# Reshaping a nanobody against a PhoU domain protein

The target is a PhoU domain-containing protein from Dictyobacter.

Target sequence: MAGSQVAVLRQQIESICFSMNRGLSGLASGTARHTFIVHKHMELQSAQEQLAHVIGDEKSIVTMCEIYERSVVDG

Starting nanobody, numbered sequentially like the target: DVQLVESGGGLVQPGGSLRLSCAASGDISSFNLLGWYRQAPGKQRELVATILLGVLKIYADSVKGRFTISRDNAKNTVYLQMNSLRPEDTAVYYCNAVRRPSPTSYEDYWGQGTLVTVSS

Folding the sequences together gives this model.
Amino acid sequence: MAGSQVAVLRQQIESICFSMNRGLSGLASGTARHTFIVHKHMELQSAQEQLAHVIGDEKSIVTMCEIYERSVVDG
Amino acid sequence: DVQLVESGGGLVQPGGSLRLSCAASGDISSFNLLGWYRQAPGKQRELVATILLGVLKIYADSVKGRFTISRDNAKNTVYLQMNSLRPEDTAVYYCNAVRRPSPTSYEDYWGQGTLVTVSS
């Protein structure tokens, strides 16, 4: 059960990273751009916090960073 | 209220380096997301870099490999190290700090800006 939950949360983080990278690549500017950036970071932190309840704070943060780094390389 | 004060801007030649600082009046570790934005004359403000939870660093494509964001909690300061500067980096640079006091709201703070001019 915990492994399945971890897999779901990792997929959520991957999806958020992908969406963020697509939006950032456009280099749009202005207030709407800042709002997008803030909301995506907050979504990412929310998913990381959920993952932390399962695998702990330190591991969840490392996992989030690893997923983001892979998304930049694969994107 | 939190105050953010940027410093370190100035005139620099292409290829040069500058380090911007953003000093916070409150505890900088209380902010979930810290960032640098810039606004060139006649253009809208654009993202330069963010750091989430002090660990996840994200950069605009135009500055990747040249700029580095960092945070020093002991000094209550966010930095932007800018290397290999180009004329198109000329802009007013703004520090931004965001914290989330609840799951459905966030507080958003900006500094007054510091001018960076890259010209020969």

Every structure and binding change here is a computational prediction rather than an experimental observation.

## 1. Positions 33 and 106

What happens if the nanobody's leucine 33 goes to phenylalanine and tyrosine 106 to leucine? Both touch the target's Val38, and Leu33 also meets its His41. The mutant ties by the score with the starting design, which remains our reference. Phe33 adds target Ile37, but binder Thr50 loses its hydrogen bond to His41, perhaps offsetting that.

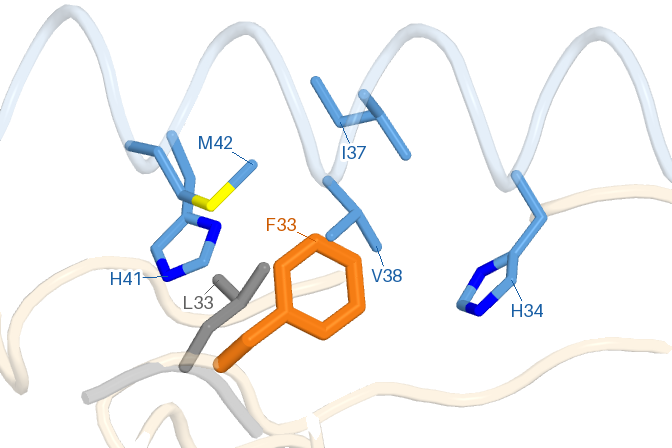
Leucine 33 (gray) to phenylalanine (orange), beside target Ile37, Val38 and His41 (blue). In every panel, a dashed line is a polar contact in that particular model; the text counts only contacts that most of the models share.

## 2. Positions 52 and 56

How about leucine 52 to valine with leucine 56 to proline? In CDR2, Leu52 touches target His41, Leu44 and Met64, and Leu56 touches Met64, Cys65 and Tyr68. This pair is far inferior by the score. Both lose Met64, and Val52 keeps only His41. Shorter side chains probably cover this greasy surface poorly, and proline may strain the loop.

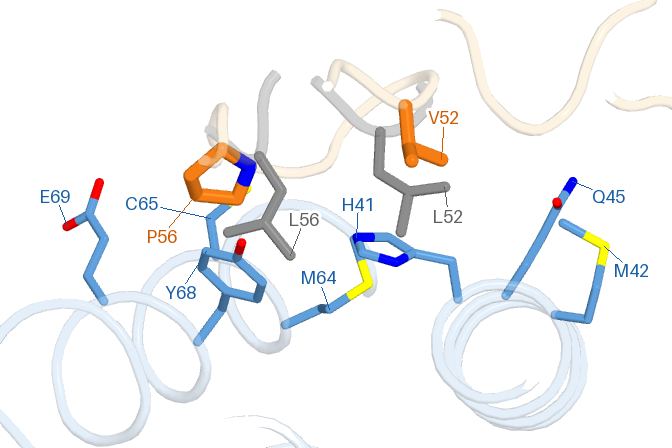
Leucine 52 to valine and leucine 56 to proline, near target His41, Met64 and Tyr68.

## 3. Positions 33 and 108

What of leucine 33 to histidine and aspartate 108 to alanine? Leu33 rests on target Val38 and His41, while Asp108 hydrogen-bonds to target His34. By the score, the mutant is far inferior. The model cannot place it reliably, and either substitution could be responsible.

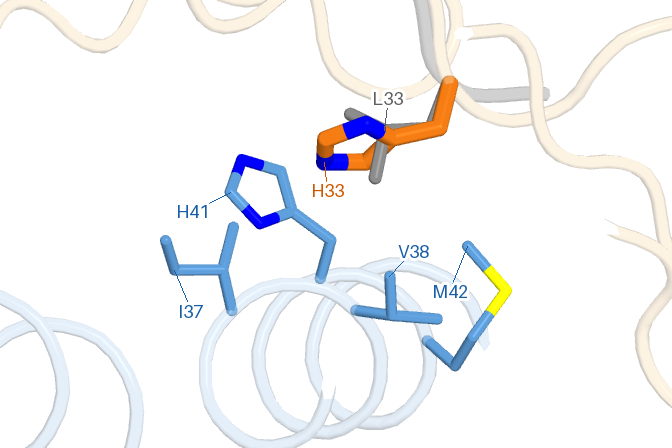
Leucine 33 to histidine, overlaid on the reference pose near target Val38 and His41.

## 4. Position 33

And leucine 33 to methionine alone, at that same contact with target Val38 and His41? It is superior by the score and becomes the reference. Met33 also reaches target Ile37. Phenylalanine did too, without a net gain, so methionine's flexibility may be what suits this helix face.

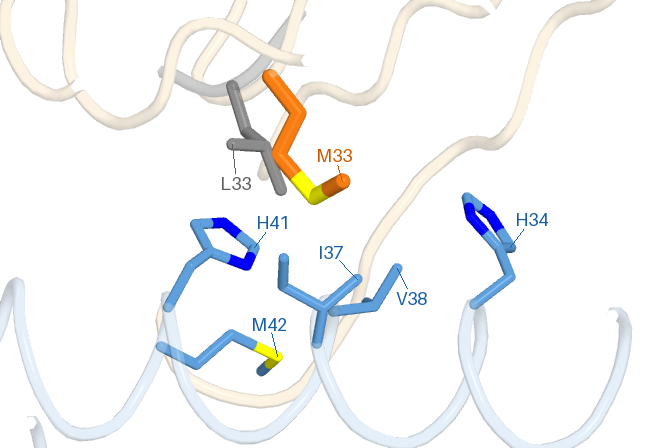
Leucine 33 to methionine, beside target Ile37, Val38 and His41.

## 5. Positions 52 and 53

What do leucine 52 to isoleucine and leucine 53 to valine do? Leu52 now touches target Met20, Ile37 and His41, and Leu53 touches Leu44, Gln45 and Met64. The pair proves superior by the score, and both enter the reference. Ile52 gives up Ile37, while Val53 keeps its partners and adds a backbone hydrogen bond to His41. Compact valine may let the loop sit closer, though the credit cannot be divided.

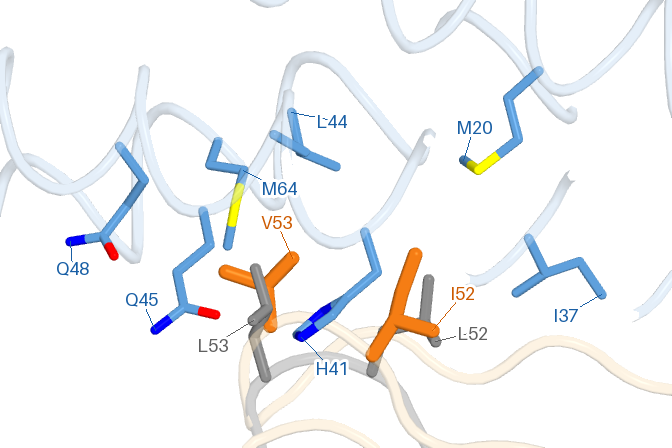
Leucine 52 to isoleucine and leucine 53 to valine, near target Met20, His41 and Leu44.

## 6. Positions 33 and 100

Where do methionine 33 to asparagine and arginine 100 to isoleucine take us? Met33 covers target Ile37, Val38 and His41; Arg100, in CDR3, touches target Met42 and forms a salt bridge with Glu49. The result is far inferior by the score. Asn33 retains only His41, and Ile100 touches His41 and Met42 but cannot pair with Glu49. Both losses plausibly hurt.

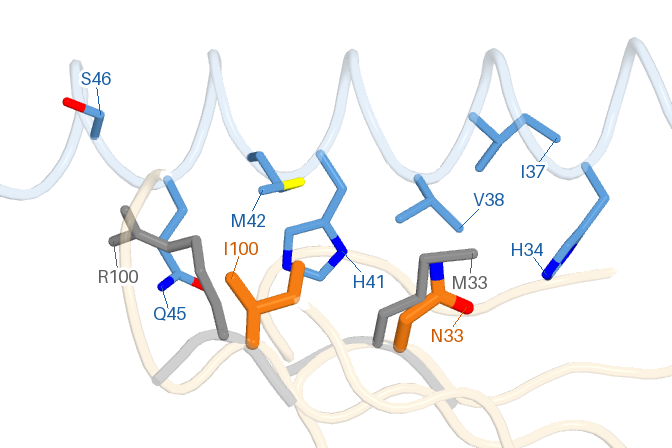
Methionine 33 to asparagine and arginine 100 to isoleucine, near target Val38, His41 and Met42.

## 7. Positions 53 and 108

What follows from valine 53 to asparagine with aspartate 108 to serine? Val53 lies against target Leu44, Gln45 and Met64, and hydrogen bonds tie it to target His41 and Asp108 to His34. This mutant is far inferior by the score, with no dependable docked structure. Asp108 is again missing, but a polar residue at 53 may also contribute.

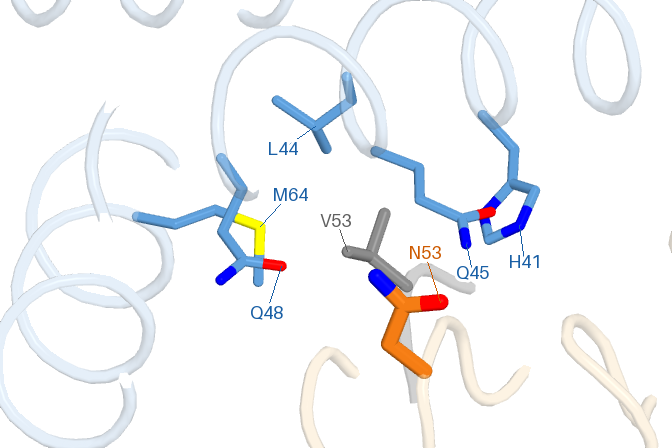
Valine 53 to asparagine, near target His41, Leu44 and Met64.

## 8. Positions 32 and 33

How does CDR1 take asparagine 32 to histidine and methionine 33 to tyrosine? Asn32 only grazes target His41 and Gln45, while Met33 spans Ile37, Val38 and His41. By the score they are about level with the reference, which stays. His32 hydrogen-bonds to Gln45 and Tyr33 adds target His34, so extra contacts need not strengthen predicted binding.

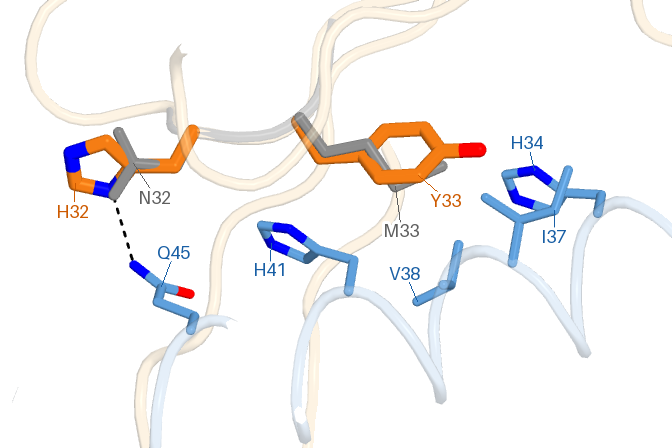
Asparagine 32 to histidine and methionine 33 to tyrosine, near target His34, His41 and Gln45.

## 9. Position 55

Does valine 55 to isoleucine matter, given that Val55 touches target Ile61 and Cys65? The score is essentially unchanged, and valine stays. Ile55 keeps only Cys65, so this similar side chain seems tolerated without adding anything.

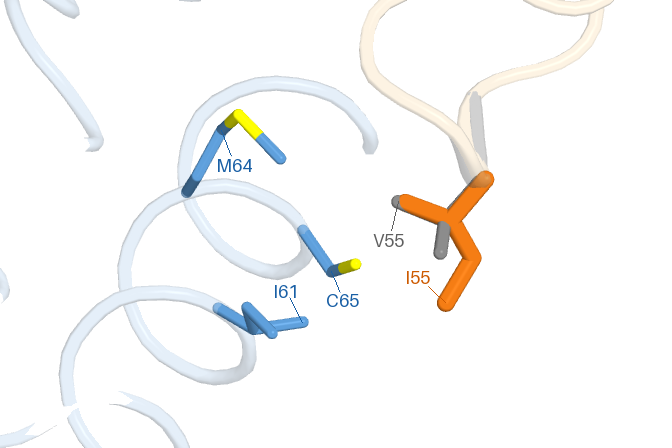
Valine 55 to isoleucine, near target Ile61 and Cys65.

## 10. Position 58

What about isoleucine 58 to glutamate, where Ile58 lies on target Met20 and Leu24? It is inferior by the score. Glu58 gains a hydrogen bond to target Tyr68 but loses Met20. That bond probably fails to repay placing a charge on a hydrophobic patch.

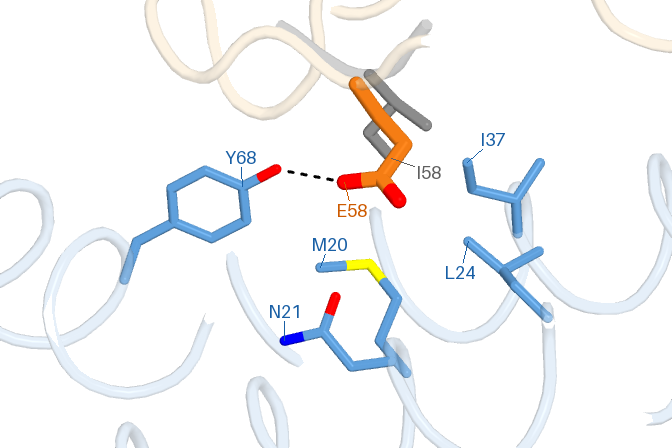
Isoleucine 58 to glutamate, near target Met20, Leu24 and Tyr68.

## 11. Positions 56 and 103

How do leucine 56 to phenylalanine and proline 103 to serine fare? Leu56 meets target Met64, Cys65 and Tyr68; Pro103 just brushes Met42. By the score, the pair is inferior. Phe56 adds target Leu44 and Ser103 makes no lasting contact, while binder Lys57 loses its backbone hydrogen bond to Tyr68. The ring may displace CDR2, or serine may loosen CDR3.

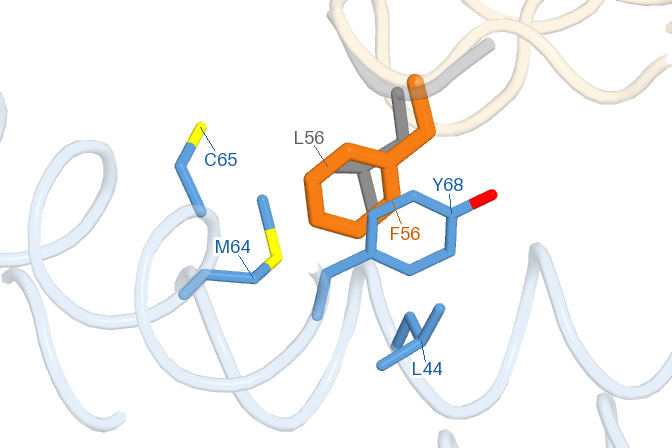
Leucine 56 to phenylalanine, near target Leu44, Met64, Cys65 and Tyr68.

## 12. Positions 55 and 106

What would valine 55 to methionine and tyrosine 106 to glutamate do? Val55 touches target Ile61 and Cys65, and Tyr106 covers target Val38 and Met42. They come out far inferior by the score. Met55 keeps both partners, but Glu106 hardly reaches Val38, and binder Val53 loses its hydrogen bond. Charge facing a nonpolar surface is a likely, though unisolated, cause.

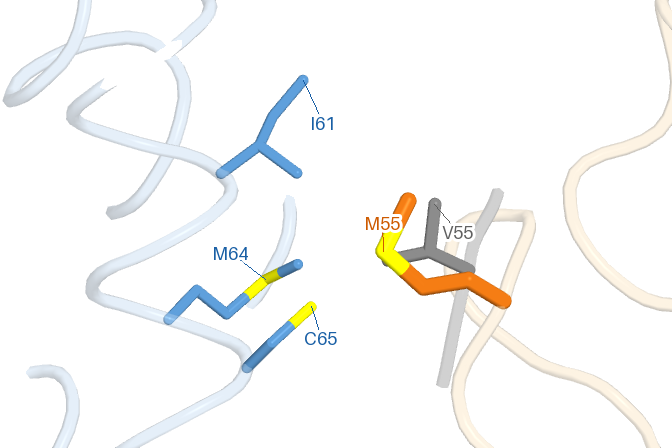
Valine 55 to methionine, near target Ile61 and Cys65.

## 13. Positions 31 and 105

What of phenylalanine 31 to isoleucine and serine 105 to threonine? Phe31 has no persistent target contact, and Ser105 only skims target Met42. The mutant is superior by the score and becomes the reference. Ile31 still sits clear of the target and Thr105 still skims Met42, so the contacts leave this gain unexplained.

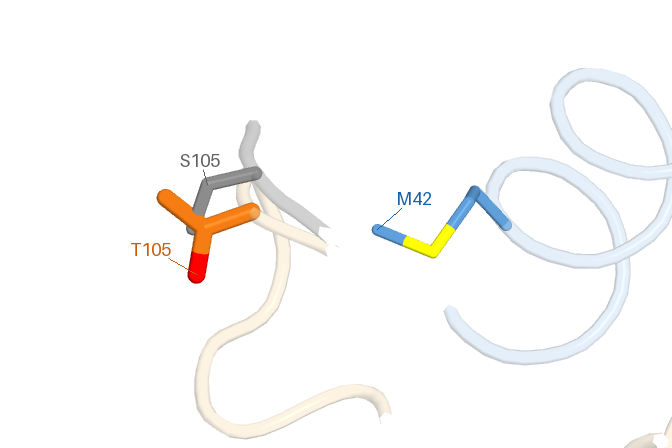
Serine 105 to threonine, near target Met42.

## 14. Position 53

What does one more carbon do, in valine 53 to isoleucine? Val53 touches target His41, Leu44, Gln45 and Met64, hydrogen-bonding to His41 through its backbone. Isoleucine is inferior by the score. It keeps the other three partners but loses His41, bond included, suggesting that the added bulk holds the loop away.

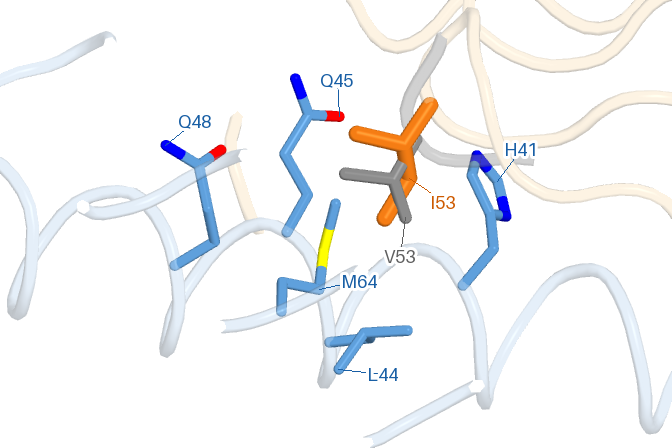
Valine 53 to isoleucine, near target His41, Leu44, Gln45 and Met64.

## 15. Positions 33 and 100

How about methionine 33 to leucine with arginine 100 to isoleucine? Met33 spans target Ile37, Val38 and His41; Arg100 touches target Met42 and Gln45 and pairs with Glu49. The score rates this mutant inferior. Leu33 loses Ile37, and Ile100 loses Gln45 and the salt bridge. The drop is smaller than in the Asn33 mutant, consistent with position 33 favoring hydrophobic side chains.

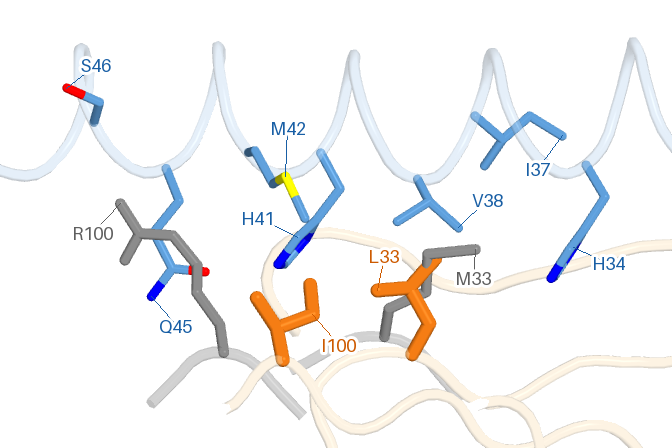
Methionine 33 to leucine and arginine 100 to isoleucine, near target Ile37, Met42 and Gln45.

## 16. Positions 53 and 55

What if we change valine 53 to leucine and valine 55 to leucine? Val53 hydrogen-bonds to target His41, and Val55 meets target Ile61 and Cys65. Together they are inferior by the score. Leu53 loses His41, Leu55 loses Ile61, and binder Arg100's salt bridge disappears. Again, a larger residue at 53 seems to fit less well.

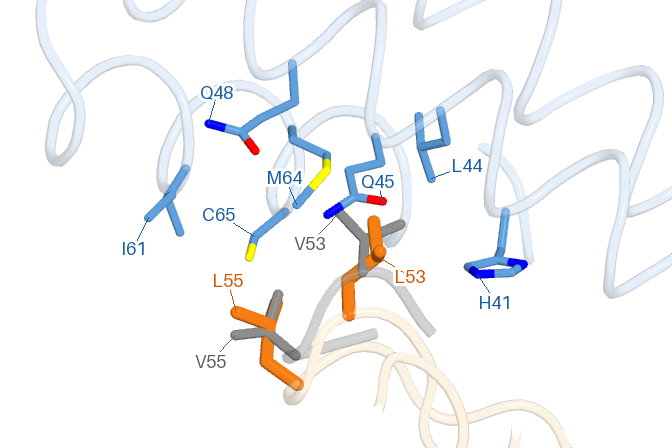
Valine 53 to leucine and valine 55 to leucine, near target His41, Ile61 and Cys65.

## 17. Position 108

And aspartate 108 to isoleucine, where Asp108 rests on and hydrogen-bonds to target His34? By the score it is far inferior, and the model finds no trustworthy placement. Isoleucine's side chain cannot make that bond. All three mutants lacking Asp108 lose their placement, and this single substitution implicates the position itself.

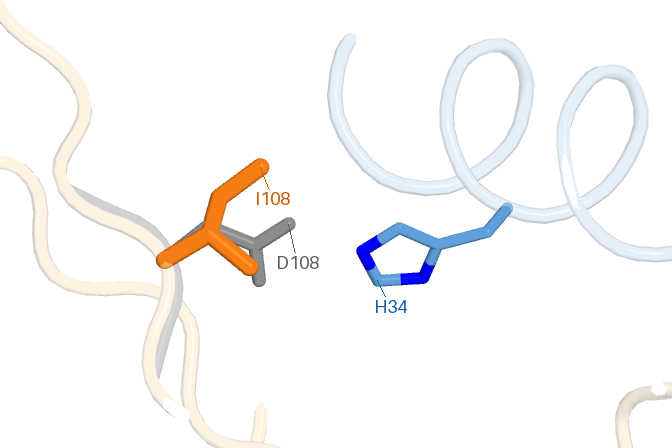
Aspartate 108 to isoleucine, overlaid on the reference pose near target His34.

## What the target wants

The best design is mutant 13, far superior to the start by the score, with a confidently predicted interface. It carries Ile31, Met33, Ile52, Val53 and Thr105.

Final sequence: DVQLVESGGGLVQPGGSLRLSCAASGDISSINMLGWYRQAPGKQRELVATIIVGVLKIYADSVKGRFTISRDNAKNTVYLQMNSLRPEDTAVYYCNAVRRPSPTTYEDYWGQGTLVTVSS

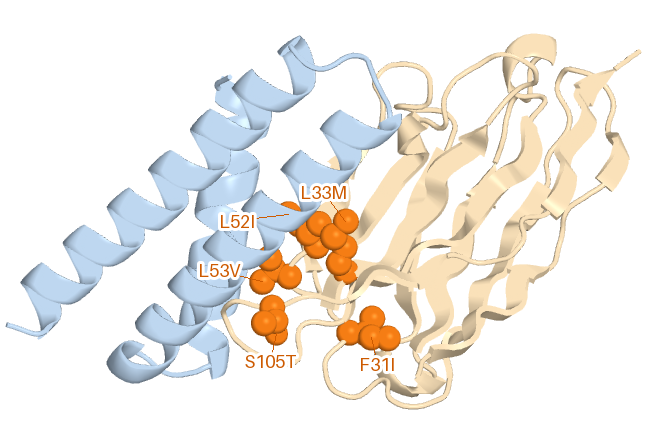
The final complex, with the target pale blue, the nanobody pale orange and the changed side chains as orange spheres.

The predictions favor a largely hydrophobic binder surface with a few polar anchors. Flexible Met33 covers target Ile37, Val38 and His41, while binder Val98 and Tyr106 also meet Val38. In CDR2, Ile52 and Ile58 cover target Met20, Val55 and Leu56 lie along the helix bearing target Ile61 to Tyr68, and small Val53 hydrogen-bonds through its backbone to target His41.

Among the anchors, Asp108 has the clearest support, facing target His34 alongside framework Tyr37 and Trp110. Arg100's salt bridge to target Glu49 looks worth keeping, though it was never tested alone.

The predictions argue against replacing Asp108, enlarging Val53 or putting glutamate at 58. Less certainly, since these came in pairs, they disfavor asparagine or histidine at 33, glutamate at 106, and proline or phenylalanine at 56.